Side-chain swaps in a minibinder against 5-aminolevulinate synthase

The target is 5-aminolevulinate synthase from Glomeraceae, an enzyme of heme biosynthesis; the sequence may represent one domain. The site spans a helix bearing acidic, basic and nonpolar side chains, adjoining loops and strands, and a partly hydrophobic helical surface. All structures and binding effects described here are computed, not measured.

Target sequence: MQQINTRLLKNRLAQLDIPVVPNPSHIVPVLVGEAETCKIASDQLLREHGIYVQSINYPTVAKGEERLRITPTPGHNEKMADYLVNALETIWRKNGFKRVNDWKNLGGRAGVGTNAPNPKPIWTDSQLS

Starting binder, 63 residues: PEEEIPFPGGYISKDQLKEILKRLKKNKEVYFWLDSEDQKEIFQALKQEAKKEGEPEIKIYFQ

Predicted structure:
């Protein structure tokens, strides 16, 4: 149950290009990359969506690697995960927080942006060239 | 350290505690994405804040 919720979260966040830090455990870290911004994200999740997740800052992580720490539990379900994902997307959109592509363009951080999307294929059938 | 808990900046702020209490007083839900040990810590902090505000009865929604 817990591993299923972790997989659902990671997959759905990846579809939205929301920057999940690679992590083999059940914890789903979401890279924000700045201490005040990370606190704002945590505060907005609480105030606007009724969700509490911890913001994680220096010295627990290096400066520039500040992140939200999301810990699925056996009590969570798919509807709760969908609600969280939608809340995260809303906050990311409203505040213009960096997504995976943005991190890639900065050279990557904390394992984010090193799995940037492959370059757009050159039109392989050559119909447009 | 053994059992390293996020500090500083990983703490729930006093403002966040007050917001959670405000929602609970209005019978609104708060969804926590924390492990059980962190939830225990936050419950203790909420209980202390509620006592300061003269509201000793708090219901915390657990998933």
């Amino acid at each position: 149950m817990q591993q299923i919720n972790t997989r659902l979260l990671k997959n759905r966040l990846a579809q939205l290009d929301i920057p999940v830090v690679p992590n083999p455990s059940h914890i789903v870290p979401v890279l924000v990359g700045e201490a005040e911004t990370c606190k704002i994200a945590s505060d907005q999740l609480l105030r606007e969506h009724g969700i509490y997740v911890q913001s994680i800052n220096y010295p627990t992580v290096a400066k520039g690697e500040e992140r939200l720490r999301i810990t699925p539990t056996p009590g969570h379900n798919e509807k709760m995960a969908d609600y969280l994902v939608n809340a995260l997307e809303t906050i990311w959109r409203k505040n213009g927080f960096k997504r995976v592509n943005d991190w890639k363009n900065l050279g990557g951080r904390a394992g984010v942006g090193t799995n940037a999307p492959n370059p757009k294929p050159i039109w392989t059938d050559s119909q447009l060239s | 350290p053994e059992e390293e808990i996020p500090f500083p900046g990983g703490y729930i702020s006093k403002d966040q505690l007050k917001e959670i209490l405000k929602r609970l007083k209005k019978n609104k839900e708060v969804y926590f994405w924390l492990d059980s040990e962190d939830q225990k810590e936050i419950f203790q902090a909420l209980k202390q804040e509620a006592k300061k505000e003269g509201e000793p009865e708090i219901k915390i929604y657990f998933q």

Each trial alters the baseline, the best binder so far, which stays unchanged unless a swap is carried forward.

Trial 1. Predicted binding with L to S at position 34 holds. This binder loop leucine rests against target Y52 and Q54, whereas serine only grazes them, and binder W33 loses contact with target V53. A large side chain appears unnecessary here.

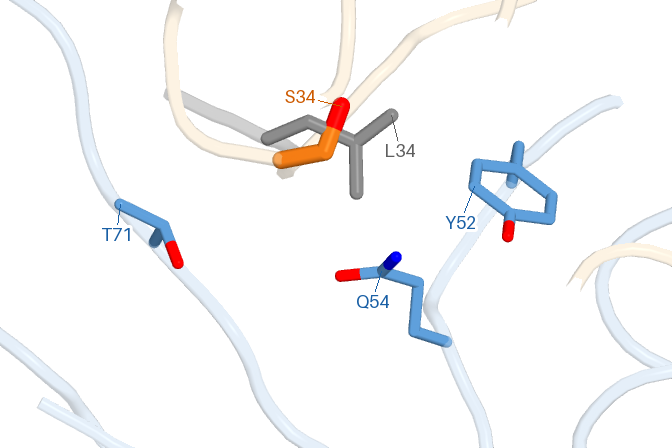
L to S at position 34 near target Y52, Q54 and T71, with the old side chain gray, the new orange and target residues blue. These views use one predicted model apiece and draw its polar contacts as dashes; the description keeps to bonds found in a majority of the models.

Trial 2. For F to L at position 32, the model expects binding to hold. Either loop residue lies against target Y52 and hydrogen-bonds through its backbone to target H76, so the ring seems dispensable. Binder Q63 loses contact with target M80.

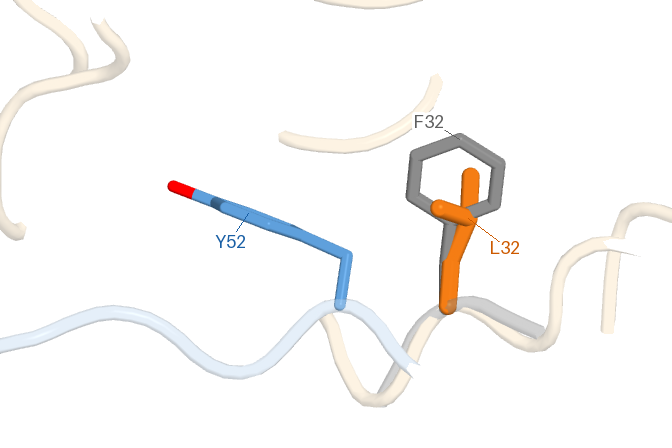
F to L at position 32 beside target Y52.

Trial 3. Following G to F at position 9, the modelled complex is about equally stable. The loop glycine skims target S55 and I56, while phenylalanine leans on target R69. The added contact brings no evident benefit.

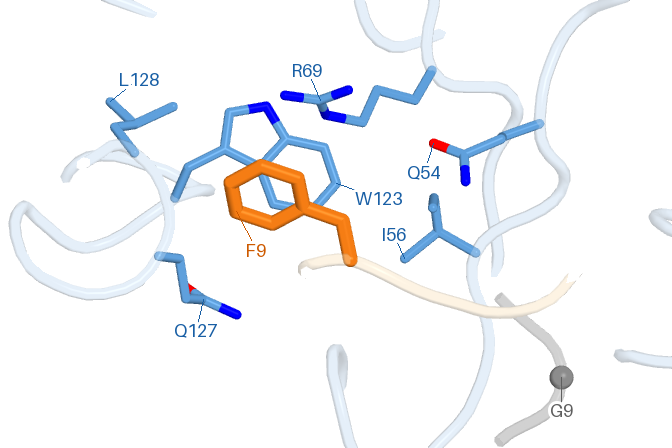
G to F at position 9 near target Q54, I56 and R69, with the old binder superimposed on the new pose.

Trial 4. D to Q at position 15 makes predicted binding little different. Both residues, in the binder's first helix, only brush target R47, which may explain why the charge matters little. Binder Q63 again leaves target M80.

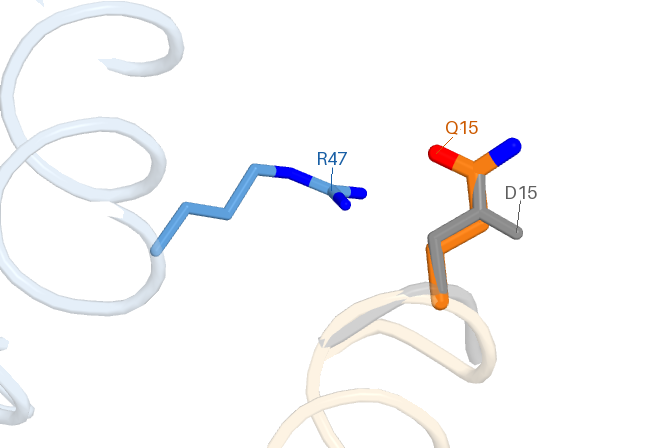
D to Q at position 15 near target R47.

Trial 5. Predicted binding with E to Q at position 19, I to F at 20 and E to A at 29 worsens sharply. In the baseline, binder E19 forms a salt bridge with target R47 and joins binder I20 against target L46, while binder E29 grazes target G50. The variant cannot be placed reliably. Lost charge or crowding by the ring could contribute, but neither is isolated.

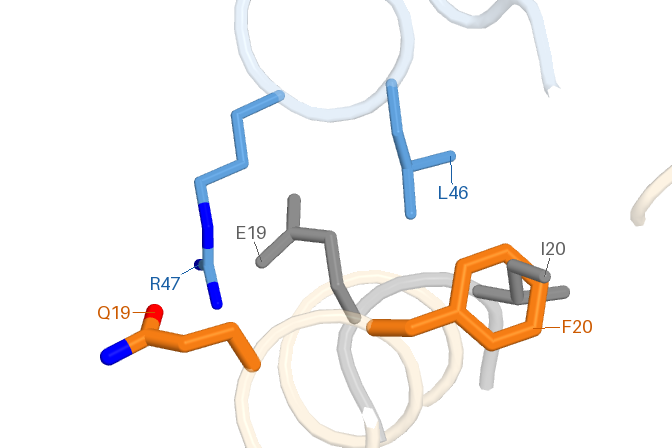
E to Q at position 19 and I to F at 20 near target L46 and R47, with the variant superimposed on the earlier pose.

Trial 6. For I to L at position 12 and Y to Q at 61, the model expects binding to hold. Leucine preserves the binder strand's hydrophobic contact with target Y52, and neither residue at 61 steadily reaches the target.

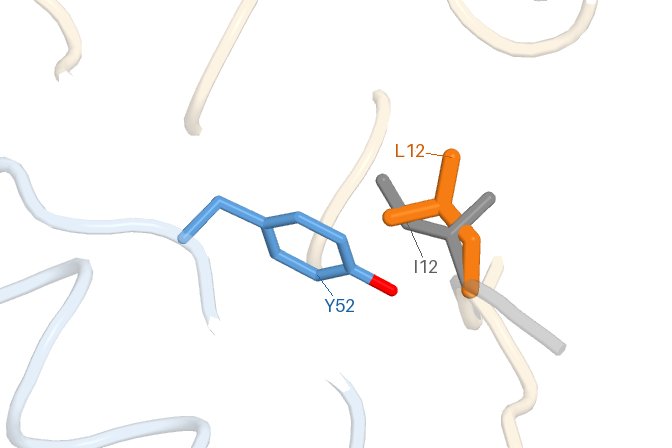
I to L at position 12 beside target Y52.

Trial 7. Following S to R at position 13, the modelled complex is more stable. The strand serine has no steady partner, but arginine forms a salt bridge with target D43 and lies along target K39. That bridge plausibly outweighs the like charges now close together: binder R13 with target K39, and binder D15 with target D43. Binder Q16 also loses its hydrogen bond to D43, and binder L34 its contact with target Q54. R13 is carried forward.

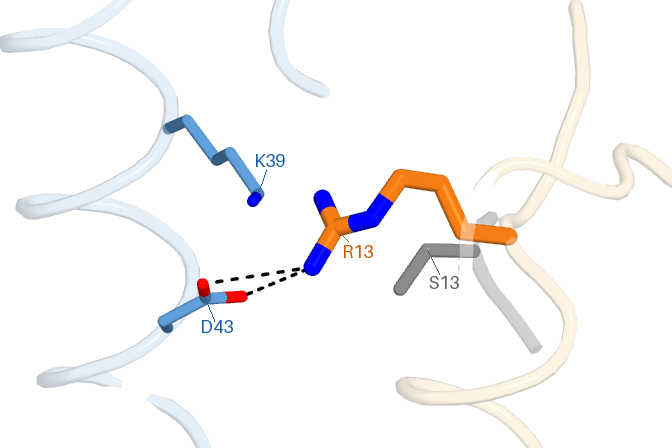
S to R at position 13 beside target K39 and D43.

Trial 8. L to F at position 34 makes predicted binding weaker. The ring keeps target Y52 and adds target Q54. Binder Y31 gains contact with target I51, and binder D35 with target H26 and T71, but binder I42 loses Y52. Since serine is tolerated here, extra bulk may disturb the fit around that tyrosine.

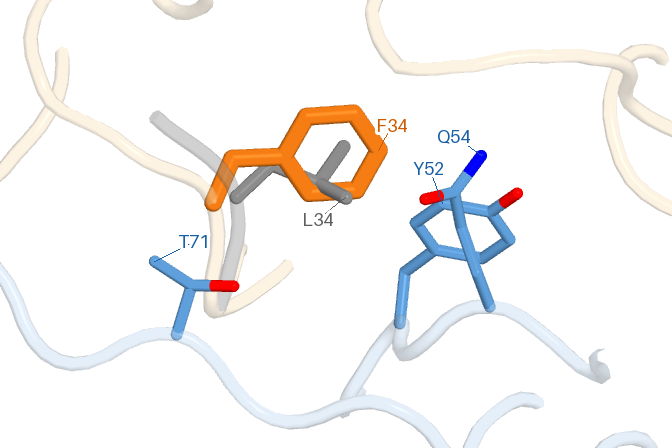
L to F at position 34 near target Y52, Q54 and T71.

Trial 9. Predicted binding with Y to E at position 11, E to M at 19 and R to L at 23 holds. Binder residue 11 loses its backbone hydrogen bond to target Q54. Residues 19 and 23 give up a salt bridge and a hydrogen bond to target R47, and both lie against target L46. Binder G9 and I12 lose target R69 and Y52, respectively, while binder F7 gains target I27 and R69, and binder P8 gains target T60. Nonpolar contacts may offset the losses; the E19 salt bridge is evidently not essential.

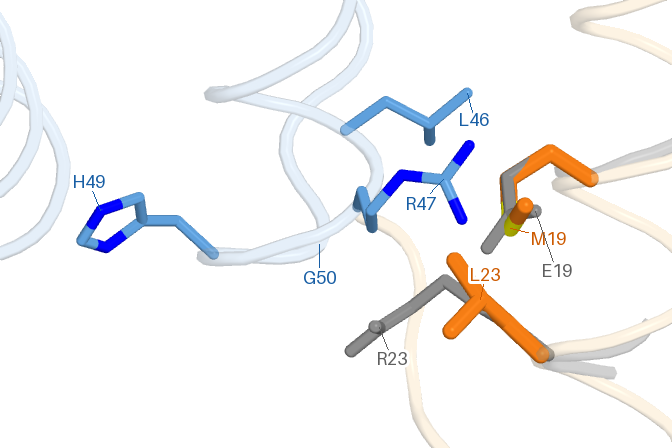
R to L at position 23 and E to M at 19 near target L46, R47 and G50.

Trial 10. For D to S at position 35, the model expects binding to rise. The loop aspartate grazes target T71 and T73, and serine only T71, so contacts do not explain the gain. Shedding a charge with no partner may help. S35 is carried forward.

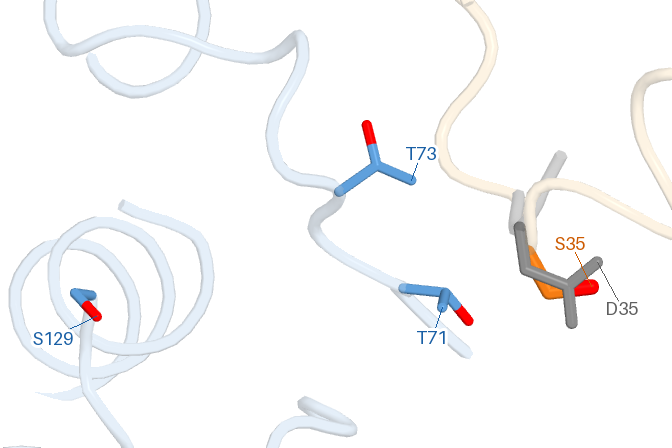
D to S at position 35 near target T71 and T73.

Trial 11. Following F to L at position 7, Y to F at 31 and L to A at 34, the modelled complex is more stable. Binder residue 7 eases away from target Q54. Binder F31 retains the backbone hydrogen bonds to target G50 and Y52 and the contacts with target M80 and Y83, while binder A34 still reaches Y52. Binder Q16 loses its bond to target S42, and binder W33 its contact with target V53. No new contact explains the gain, and no single swap can be credited. All three are carried forward.

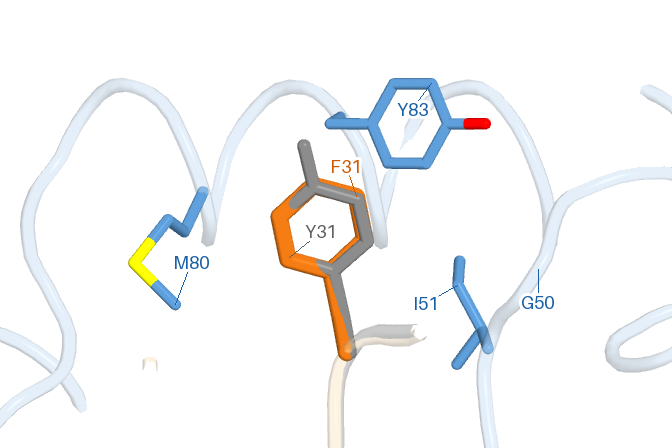
Y to F at position 31 near target G50, I51, M80 and Y83.

Trial 12. Q to W at position 16 with S to N at 35 makes predicted binding much weaker. The helical glutamine rests against target L46; tryptophan instead meets target S42 and D43, hydrogen-bonding to the latter. Binder residue 35 still only skims target T71. A bulky ring may suit this polar patch poorly, although asparagine could share responsibility.

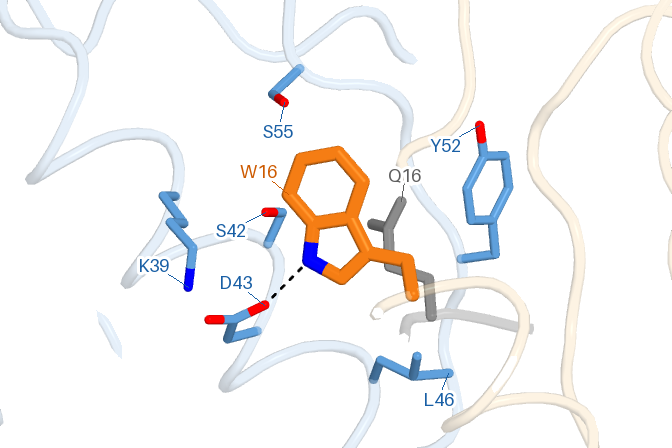
Q to W at position 16 near target S42, D43 and L46.

Trial 13. Predicted binding with R to L at position 23 and Q to N at 63 holds. Leucine trades arginine's hydrogen bond to the target R47 backbone, and its contact with target G50, for contact with target L46. The binder's terminal asparagine settles against target M80 and forms a backbone hydrogen bond with target T73. These exchanges appear to balance.

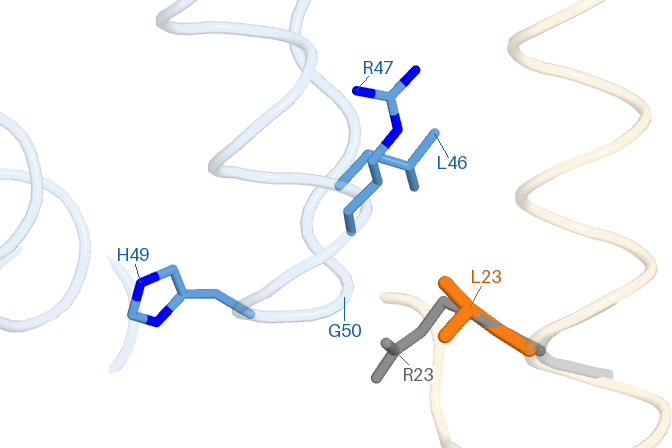
R to L at position 23 near target L46, R47 and G50.

Trial 14. For P to S at position 1 and G to N at 9, the model expects binding to rise. Neither residue at 1 steadily contacts the target. Binder N9 keeps the backbone hydrogen bond to target R69 and reaches target S126. Binder Q16 bonds to target S42 again, and binder D38 replaces binder Y11 in bonding to target Q54. These polar contacts may help, though neither swap is isolated. Both are carried forward.

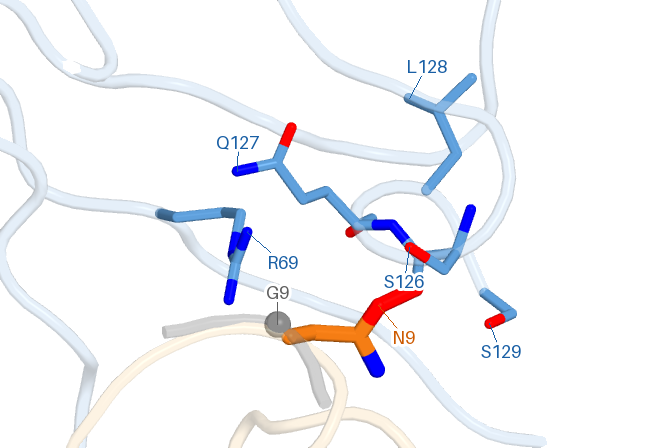
G to N at position 9 near target R69 and S126.

Trial 15. Following Y to E at position 11, R to L at 23 and S to E at 36, the modelled complex is less stable. Binder residue 11 loses its backbone hydrogen bond to target Y52, although binder G10 gains one and binder N9 meets target I56. Leucine again exchanges target R47 and G50 for L46, residue 36 leaves target T73, and binder Q16 loses its bond to target S42. The first two swaps are tolerated in trial 9, so the loss may depend on the combination or the changed baseline.

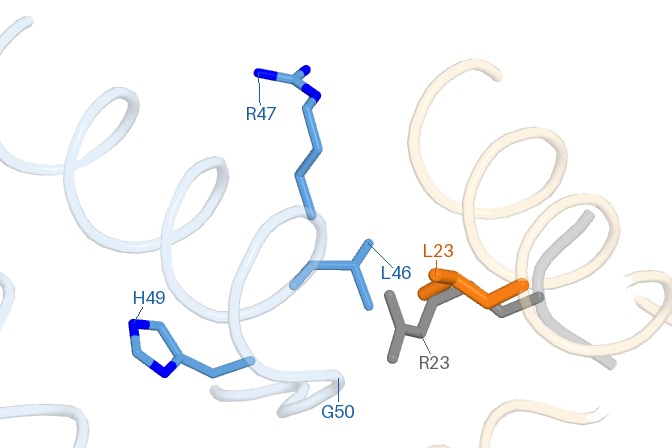
R to L at position 23 beside target L46, R47, H49 and G50.

Trial 16. F to L at position 32 makes predicted binding little different. As in trial 2, leucine retains the contact with target Y52 and the backbone bond to target H76, suggesting that either hydrophobic side chain serves.

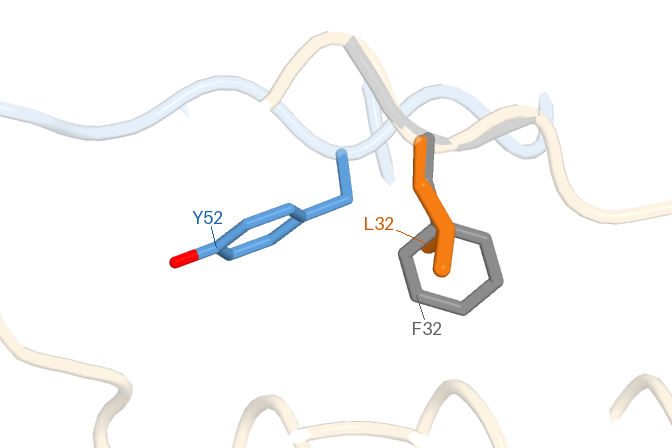
F to L at position 32 against target Y52.

Trial 17. Predicted binding with S to E at position 36, Q to K at 39 and I to V at 58 holds. In the binder's second helix, residue 36 still grazes target T73, while residue 39 loses its light contact there. Residue 58 has no steady partner either way, and binder Q16 loses its bond to target S42. The swapped positions appear peripheral.

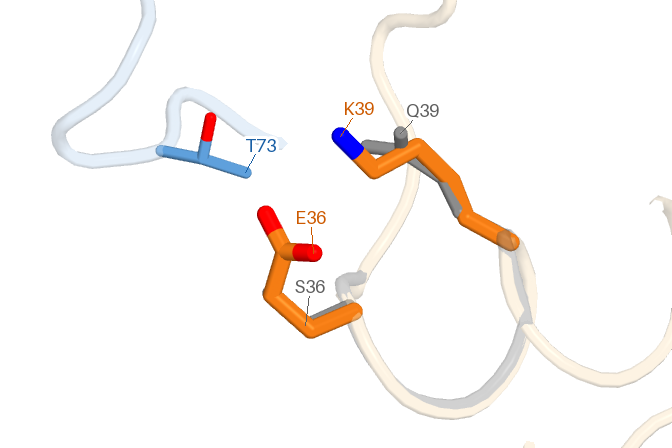
S to E at position 36 and Q to K at 39 near target T73.

The best design comes from trial 14 and carries S1, L7, N9, R13, F31, A34 and S35. It is predicted to bind far better than the starting binder, with a confidently modelled interface.

Final binder: SEEEIPLPNGYIRKDQLKEILKRLKKNKEVFFWASSEDQKEIFQALKQEAKKEGEPEIKIYFQ

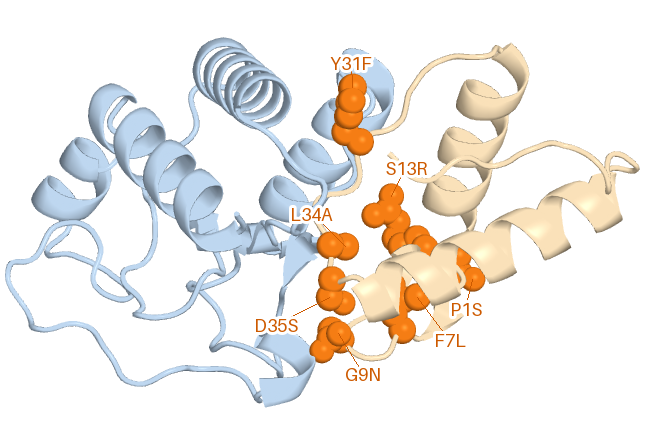
The final complex, with the target pale blue, the binder pale orange and side chains differing from the start as orange spheres.

The predictions favor a hydrophobic binder loop at positions 31 to 33, secured by backbone hydrogen bonds to target G50, Y52, T71 and H76. Binder W33, never varied, sits among target L9, I70, P72, H76, M80, A81 and L84, and an aromatic residue at 31 covers target M80 and Y83. Target Y52 is surrounded by nonpolar binder residues 12, 32, 34 and 42, with leucine acceptable at 12 and 32 and a small residue sufficient at 34.

Along the target helix, the predictions favor binder R13 opposite target D43, and retain binder Q16 and I20 against target L46. Binder E19 and R23 engage target R47, though nonpolar replacements can be tolerated. Serine is preferred to aspartate at binder position 35, and N9 belongs to a favorable pair of swaps. The predictions disfavor phenylalanine at 34 and, with less certainty because other swaps accompany them, large rings at 16 and 20 and the combination of glutamates at 11 and 36 with leucine at 23.